Scientist: The target is a DUF4157 domain-containing protein from Acidimicrobiia, possibly just one domain of it, and the starting design is a minibinder of 84 residues.

Target: MTGLAGGGEGRSGRGGGRGRRRRWQPMWVERADDHVIWVGGPVPPGAAGWTLGSLVIVRRRFASHQLLLAHEAEHVRQWREKGVVGFLAWYLAGYLRGRLLGYNHGAAYRRIPAEIQADWRSRRATGMGATGSPCSG

Starting design: MESSREKIWRLVDALENMSEKLEEAEDGSPEERRAVFTEGLAGIIKIIESFSEKDVAELAEIITGDPEIVALFVEEFKKWKESR

A model of the two together, with the target as the first chain:
Amino acid sequence: MTGLAGGGEGRSGRGGGRGRRRRWQPMWVERADDHVIWVGGPVPPGAAGWTLGSLVIVRRRFASHQLLLAHEAEHVRQWREKGVVGFLAWYLAGYLRGRLLGYNHGAAYRRIPAEIQADWRSRRATGMGATGSPCSG
Amino acid sequence: MESSREKIWRLVDALENMSEKLEEAEDGSPEERRAVFTEGLAGIIKIIESFSEKDVAELAEIITGDPEIVALFVEEFKKWKESR
Repeated sequence: MTGLAGGGEGRSGRGGGRGRRRRWQPMWVERADDHVIWVGGPVPPGAAGWTLGSLVIVRRRFASHQLLLAHEAEHVRQWREKGVVGFLAWYLAGYLRGRLLGYNHGAAYRRIPAEIQADWRSRRATGMGATGSPCSG
Repeated sequence: MESSREKIWRLVDALENMSEKLEEAEDGSPEERRAVFTEGLAGIIKIIESFSEKDVAELAEIITGDPEIVALFVEEFKKWKESR
């Protein structure tokens, strides 16, 4: 994947764009096999990115963050497997289960099955396998 | 008498079951998927109808941890119950 690099080279237009638009473009869309990535779109405070169905939204500074992008892509697959309502129900149930078992907010969040699954799948997708960094919640 | 905690556990179980049934129906007809959705939602609503204001406050506290948002949830719940 070729991210936005910086560059004051100025020429360029991909698809007839402006010469400097790539360097200072506030947002753009990238296409992957089974989802779309909206770089620079709205992201909740405190998050680097999030996923709605097959739309991944990330902050510009995370546009080339491969592990994050892989993590969000796994959420795309979860949304597809469960559907909109099914995924939301699964996600909320996982969070509430953690809280009911006595975990605080952060610990419960890290134990959401959807988050654990996305973390494991993304590590495999990026080559972080069994010898890679441990998942952190 | 069922505690707030027990009611919230039932809600968790119902949410999880709904998710599993929707996944099982993924390849089904639109009518089948709609029926699963409708039945699951009706079950969730029935559980929420059994909630008191205290139960709602506890649920909202678990979700948000923000007293102002908890109060809003309780207020909207009261309006909803009164309109039924």

How does the binder sit?

Colleague: Mostly with its first helix against a helical stretch of the target, from R80 to L101. Binder I8, W9, V12, L15, M18 and L22 cover a largely nonpolar strip running from target L100 to V85, while binder D13 and E16 form salt bridges with target R97. The binder's second helix brings F37 to target V85, and its third reaches target L96 and R99. All the structures are computed, and every effect on binding is a judgment from those models, with nothing measured.

Scientist: Does the binder bind the target better with F to S at position 37, in the second helix?

Colleague: Yes, it is predicted to bind far better, and this becomes the incumbent, the best design so far. The phenylalanine rests against target V85, whereas the serine hardly reaches it. Elsewhere, binder S19 gains a hydrogen bond to target K82. The bulky ring may have been keeping the first helix from settling into place.

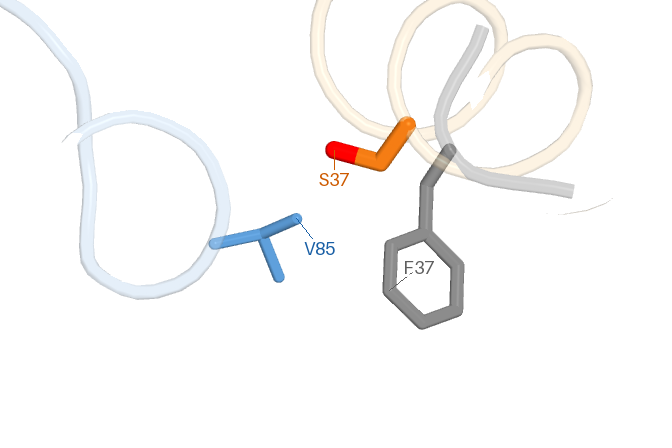
F to S at binder position 37 beside target V85, with the old side chain in gray, the new one in orange and target residues in blue. Dashes in these pictures mark polar contacts in a single prediction; a bond that most other predictions lack is treated as absent in the text.

Scientist: S to Y at position 19, in the first helix: keep or toss?

Colleague: Toss; predicted binding worsens. The serine hydrogen-bonds to target K82 and the backbone of G86, and nestles against G86 and W90. Tyrosine retains only the W90 contact, and the salt bridge from binder D13 to target R97 also goes. Glycine lets a neighboring helix come very close, so a large ring here probably pushes the binder out of position.

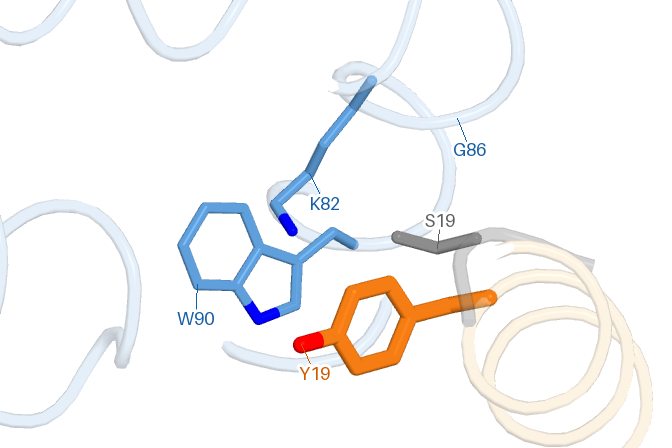
S to Y at binder position 19, with target K82, G86 and W90.

Scientist: Is the variant with W to F at position 9 predicted to be the better binder?

Colleague: No, predicted comparable, so the incumbent stays. Near the start of the first helix, tryptophan spans target R97, L100 and L101, while phenylalanine touches only L100. The larger ring's extra reach seems to add little.

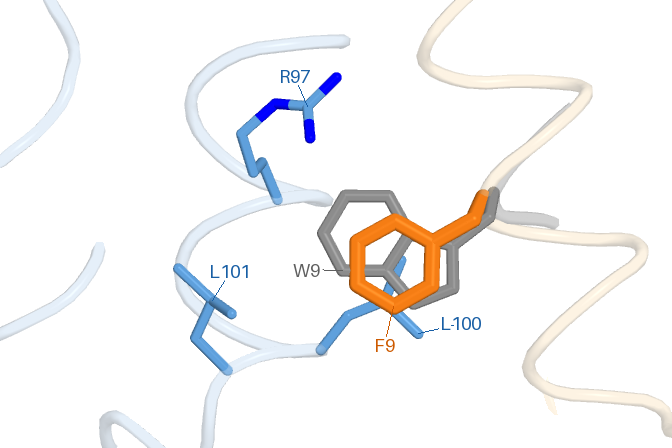
W to F at binder position 9, with target R97, L100 and L101.

Scientist: Does I to Q at position 63, in the third helix, improve binding?

Colleague: No, the prediction is worse. Both side chains lie against target L96, and binder I62 even gains a contact with target L100. The likely cost is chemical: glutamine's polar amide is a poorer partner for leucine than isoleucine's hydrocarbon.

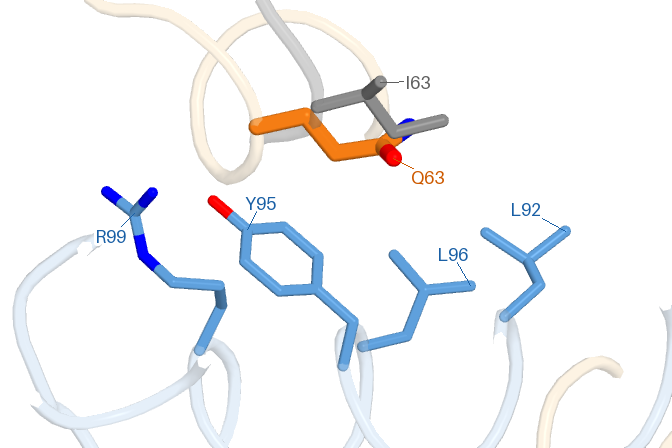
I to Q at binder position 63, with target L92, Y95, L96 and R99.

Scientist: And I to V at position 63, keep or toss?

Colleague: Toss; binding is expected to weaken. Valine is nonpolar but a carbon shorter, and it only grazes target L96. Binder V12 also loses touch with target R97. Together, these trials suggest that position 63 needs both hydrophobicity and reach.

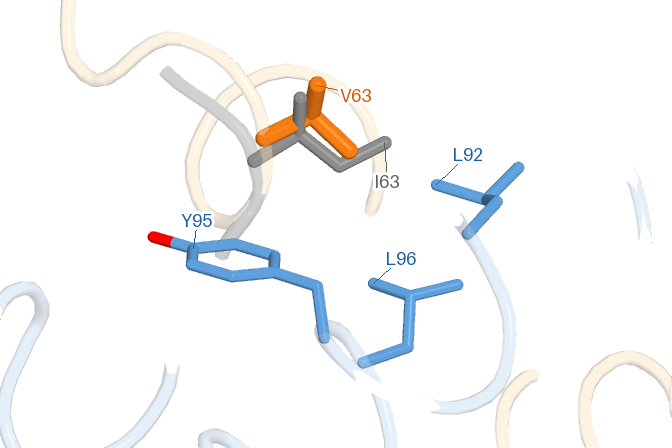
I to V at binder position 63, with target L92, Y95 and L96.

Scientist: Is W to L at position 9 predicted to make the better binder?

Colleague: No, it comes out comparable, and tryptophan stays. Like phenylalanine, leucine gives up target R97 and L101 but holds on to L100. An aromatic ring therefore appears unnecessary here.

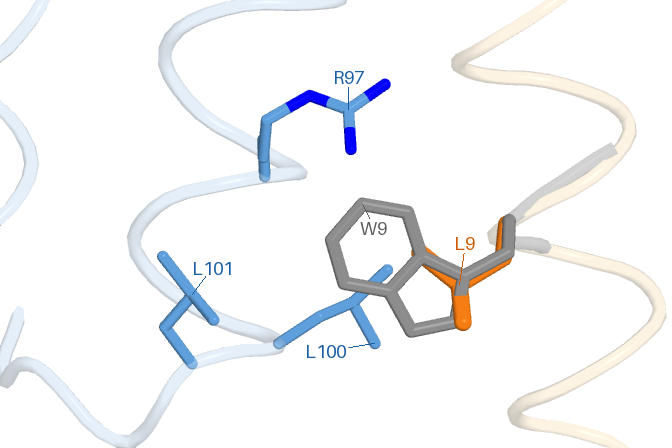
W to L at binder position 9, with target R97, L100 and L101.

Scientist: Does the binder do better with L to I at position 22, late in the first helix?

Colleague: Yes, modelled binding improves, and the new incumbent carries I22 along with S37. Leucine touches target V85 and G86, and isoleucine just V85. With no contact gained, the reason is unclear, though branching closer to the backbone may give a neater fit against the valine.

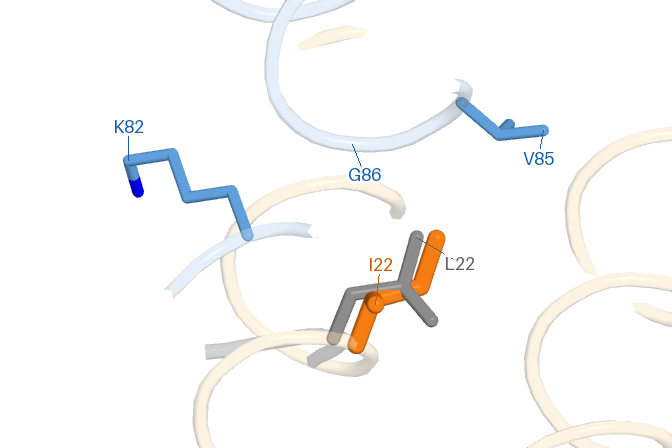
L to I at binder position 22, with target K82, V85 and G86.

Scientist: I to Y at position 22: keep or toss?

Colleague: Toss; predicted binding is far worse. The tyrosine leaves target V85 and lies against K82 and the loop residue G83. Binder L41, which touches V85 in the incumbent, loses that contact too. The ring seems too large for a spot where compact side chains gather around the valine.

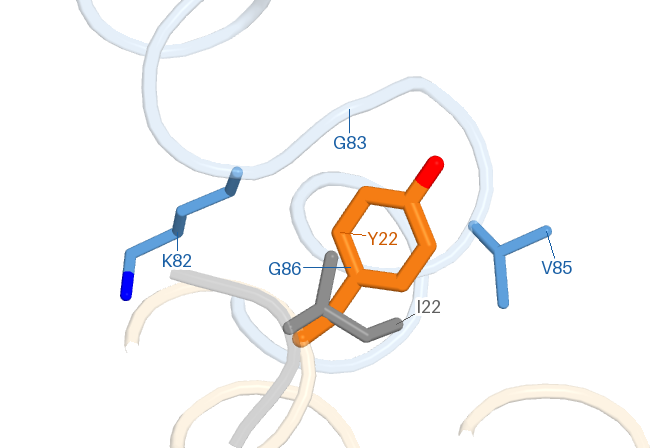
I to Y at binder position 22, with target K82, G83, V85 and G86.

Scientist: Is the variant with L to V at position 15, midway along the first helix, predicted to bind better?

Colleague: No, predicted far worse. Leucine fits against target A89, L92 and A93, but with valine the binder cannot be placed reliably, so there are no new contacts to compare. Alanines leave room for a partner to fill, and valine may be too short for that. It is also less favorable in a helix.

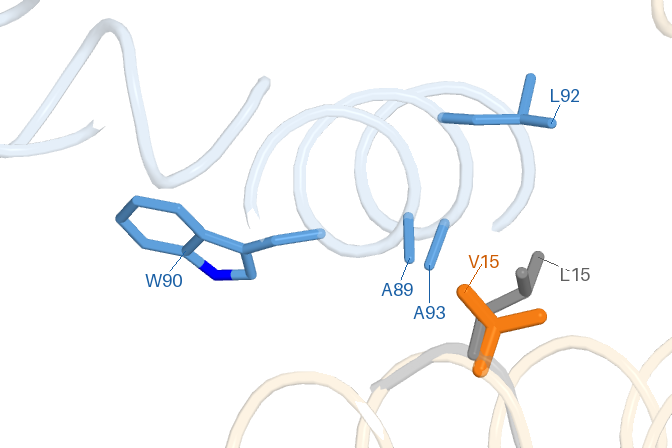
L to V at binder position 15, with target A89, W90, L92 and A93.

Scientist: Does V to S at position 12, a turn earlier, strengthen binding?

Colleague: No, the computed result is far worse. Valine sits among target A93, L96 and R97. Serine keeps L96 and hydrogen-bonds to the backbone of A93, but loses R97, and binder E16 comes away from target A93. The new hydrogen bond apparently cannot make up for lost nonpolar packing at the center of the interface.

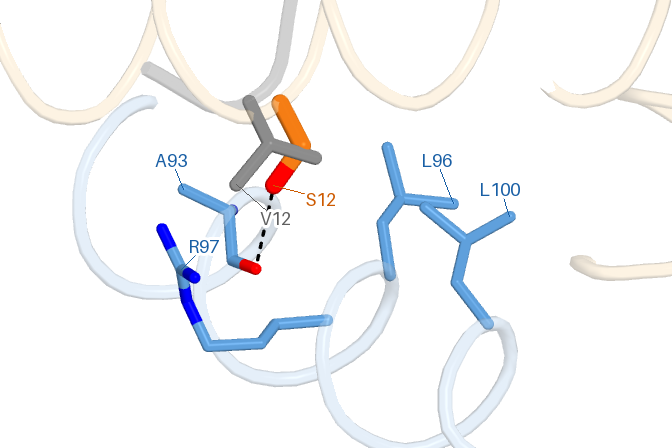
V to S at binder position 12, with target A93, L96, R97 and L100.

Scientist: S to F at position 19: keep or toss?

Colleague: Toss; expected binding falls sharply. Phenylalanine leans on target K82 and W90 but makes neither of serine's hydrogen bonds, and binder V12 pulls away from target A93 and R97. As with tyrosine, the disturbance spreads along the helix, which suggests there is too little room for a ring opposite target G86.

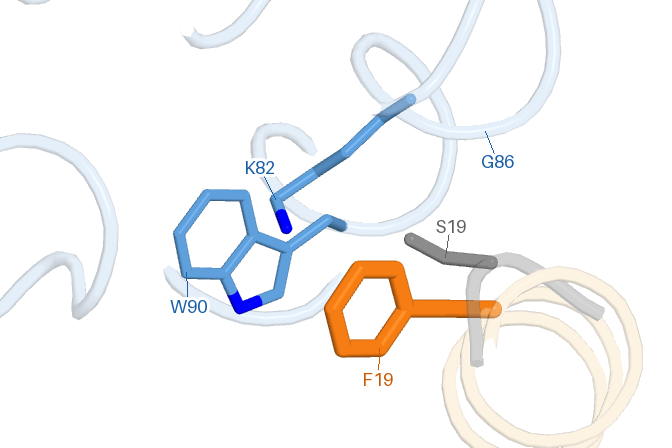
S to F at binder position 19, with target K82, G86 and W90.

Scientist: Is W to Y at position 9 predicted to give the better binder?

Colleague: No, predicted worse. Tyrosine keeps target L100 and loses R97 and L101, just as phenylalanine and leucine do at no evident cost, so the contacts don't explain the difference. Its hydroxyl may be poorly suited to these greasy surroundings.

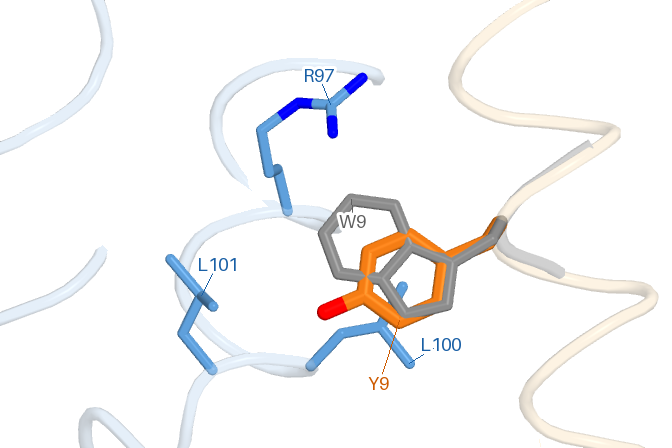
W to Y at binder position 9, with target R97, L100 and L101.

Scientist: Does the binder bind better with I to R at position 8, early in the first helix?

Colleague: No, it binds worse in the prediction. Arginine still touches target L100, but binder R5 loses its contact and backbone hydrogen bond with that residue, and binder L59 leaves target L96. Binder I62 does gain target L100, and binder I63 a backbone hydrogen bond to target R99. A long, positive side chain probably disrupts the nonpolar cluster, particularly with arginines nearby on both chains.

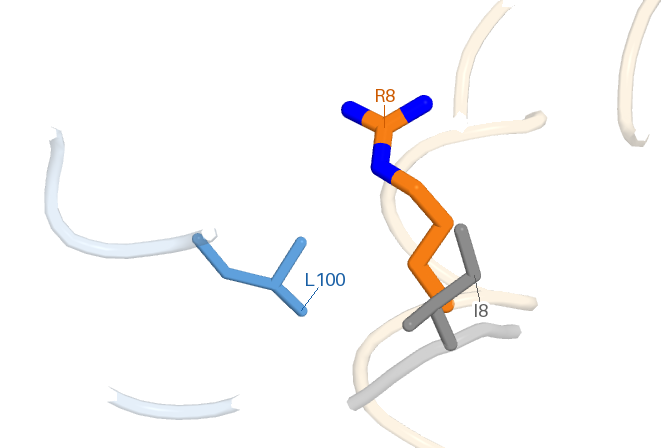
I to R at binder position 8, with target L100.

Scientist: E to Q at position 16, in the middle of that helix: keep or toss?

Colleague: Toss; modelled binding worsens. Glutamate lies against target A93 and forms a salt bridge with R97, while glutamine only brushes W90 and A93. Binder D13 and V12 lose their hold on target R97 as well. Since the substitution removes the charge with little change in size, that charge seems to keep the arginine in place for its other partners.

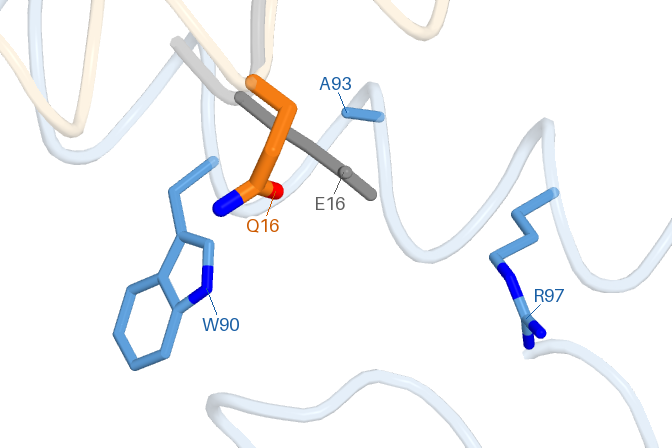
E to Q at binder position 16, with target W90, A93 and R97.

Scientist: Is the variant with E to A at position 23, near the end of the first helix, predicted to be the better binder?

Colleague: Yes, predicted better, and A23 joins the incumbent. Glutamate forms a salt bridge with target K82 but also sits close to the negative E81. Alanine has little contact with either, and binder R33 gains a hydrogen bond to the backbone of target R80. Relief from the repulsion plausibly outweighs the lost salt bridge.

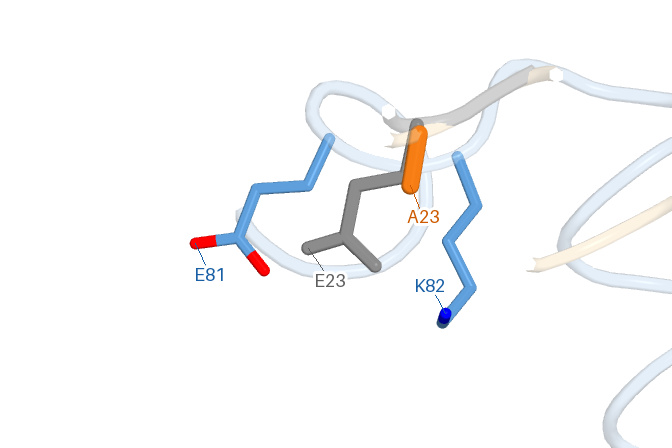
E to A at binder position 23, with target E81 and K82.

Scientist: Does I to V at position 44, in the second helix, improve binding?

Colleague: No, the prediction is about the same, so isoleucine stays. Neither side chain makes lasting contact with the target, and trimming a carbon here appears to leave the interface alone.

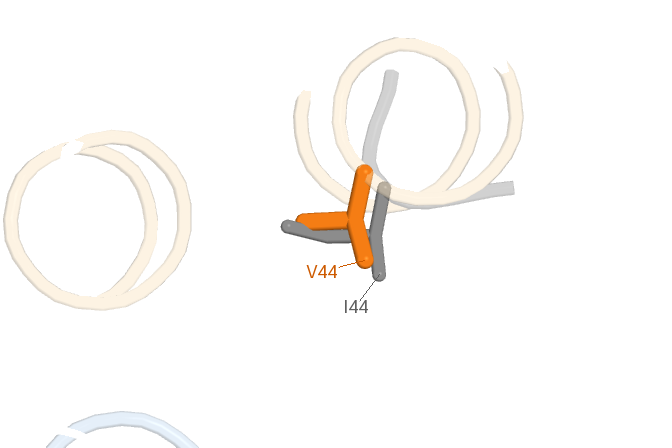
I to V at binder position 44, with no target residue close enough to be drawn.

Scientist: Which design is best overall?

Colleague: The one combining F to S at position 37, L to I at position 22 and E to A at position 23. It is predicted to bind far better than the starting design, and its interface is modelled with confidence.

Final design: MESSREKIWRLVDALENMSEKIAEAEDGSPEERRAVSTEGLAGIIKIIESFSEKDVAELAEIITGDPEIVALFVEEFKKWKESR

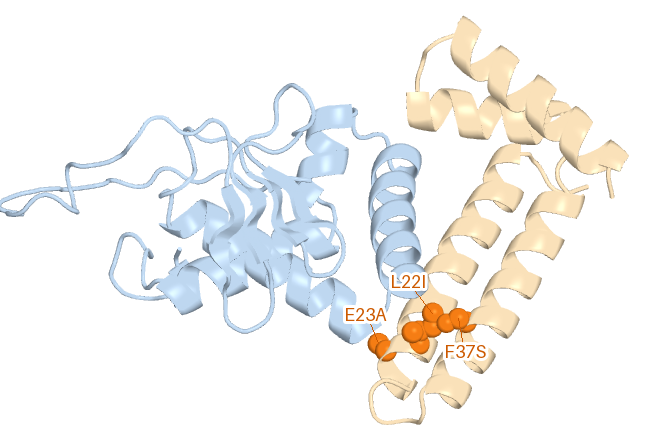
The whole final complex, with the target in pale blue, the binder in pale orange and the side chains that differ from the start as orange spheres.

Scientist: What does this target want from a binder?

Colleague: The predictions favor a closely fitted helix with a nonpolar face. Binder V12 and L15 carry the center, over target A89, L92, A93 and L96, supported by I8 against target L100 and I63 against target L96. Shortening these side chains or making them polar is unfavorable wherever tried. Binder position 9 accepts tryptophan, phenylalanine or leucine, but does less well with tyrosine.

They also favor a negative charge at binder position 16, joining D13 on target R97, and a neutral alanine at position 23, beside target E81. Around target V85 and G86, compact side chains fare best: serine at binder positions 19 and 37, and isoleucine at 22. The models argue against aromatic rings at any of those positions, where close fit appears to matter more than added bulk.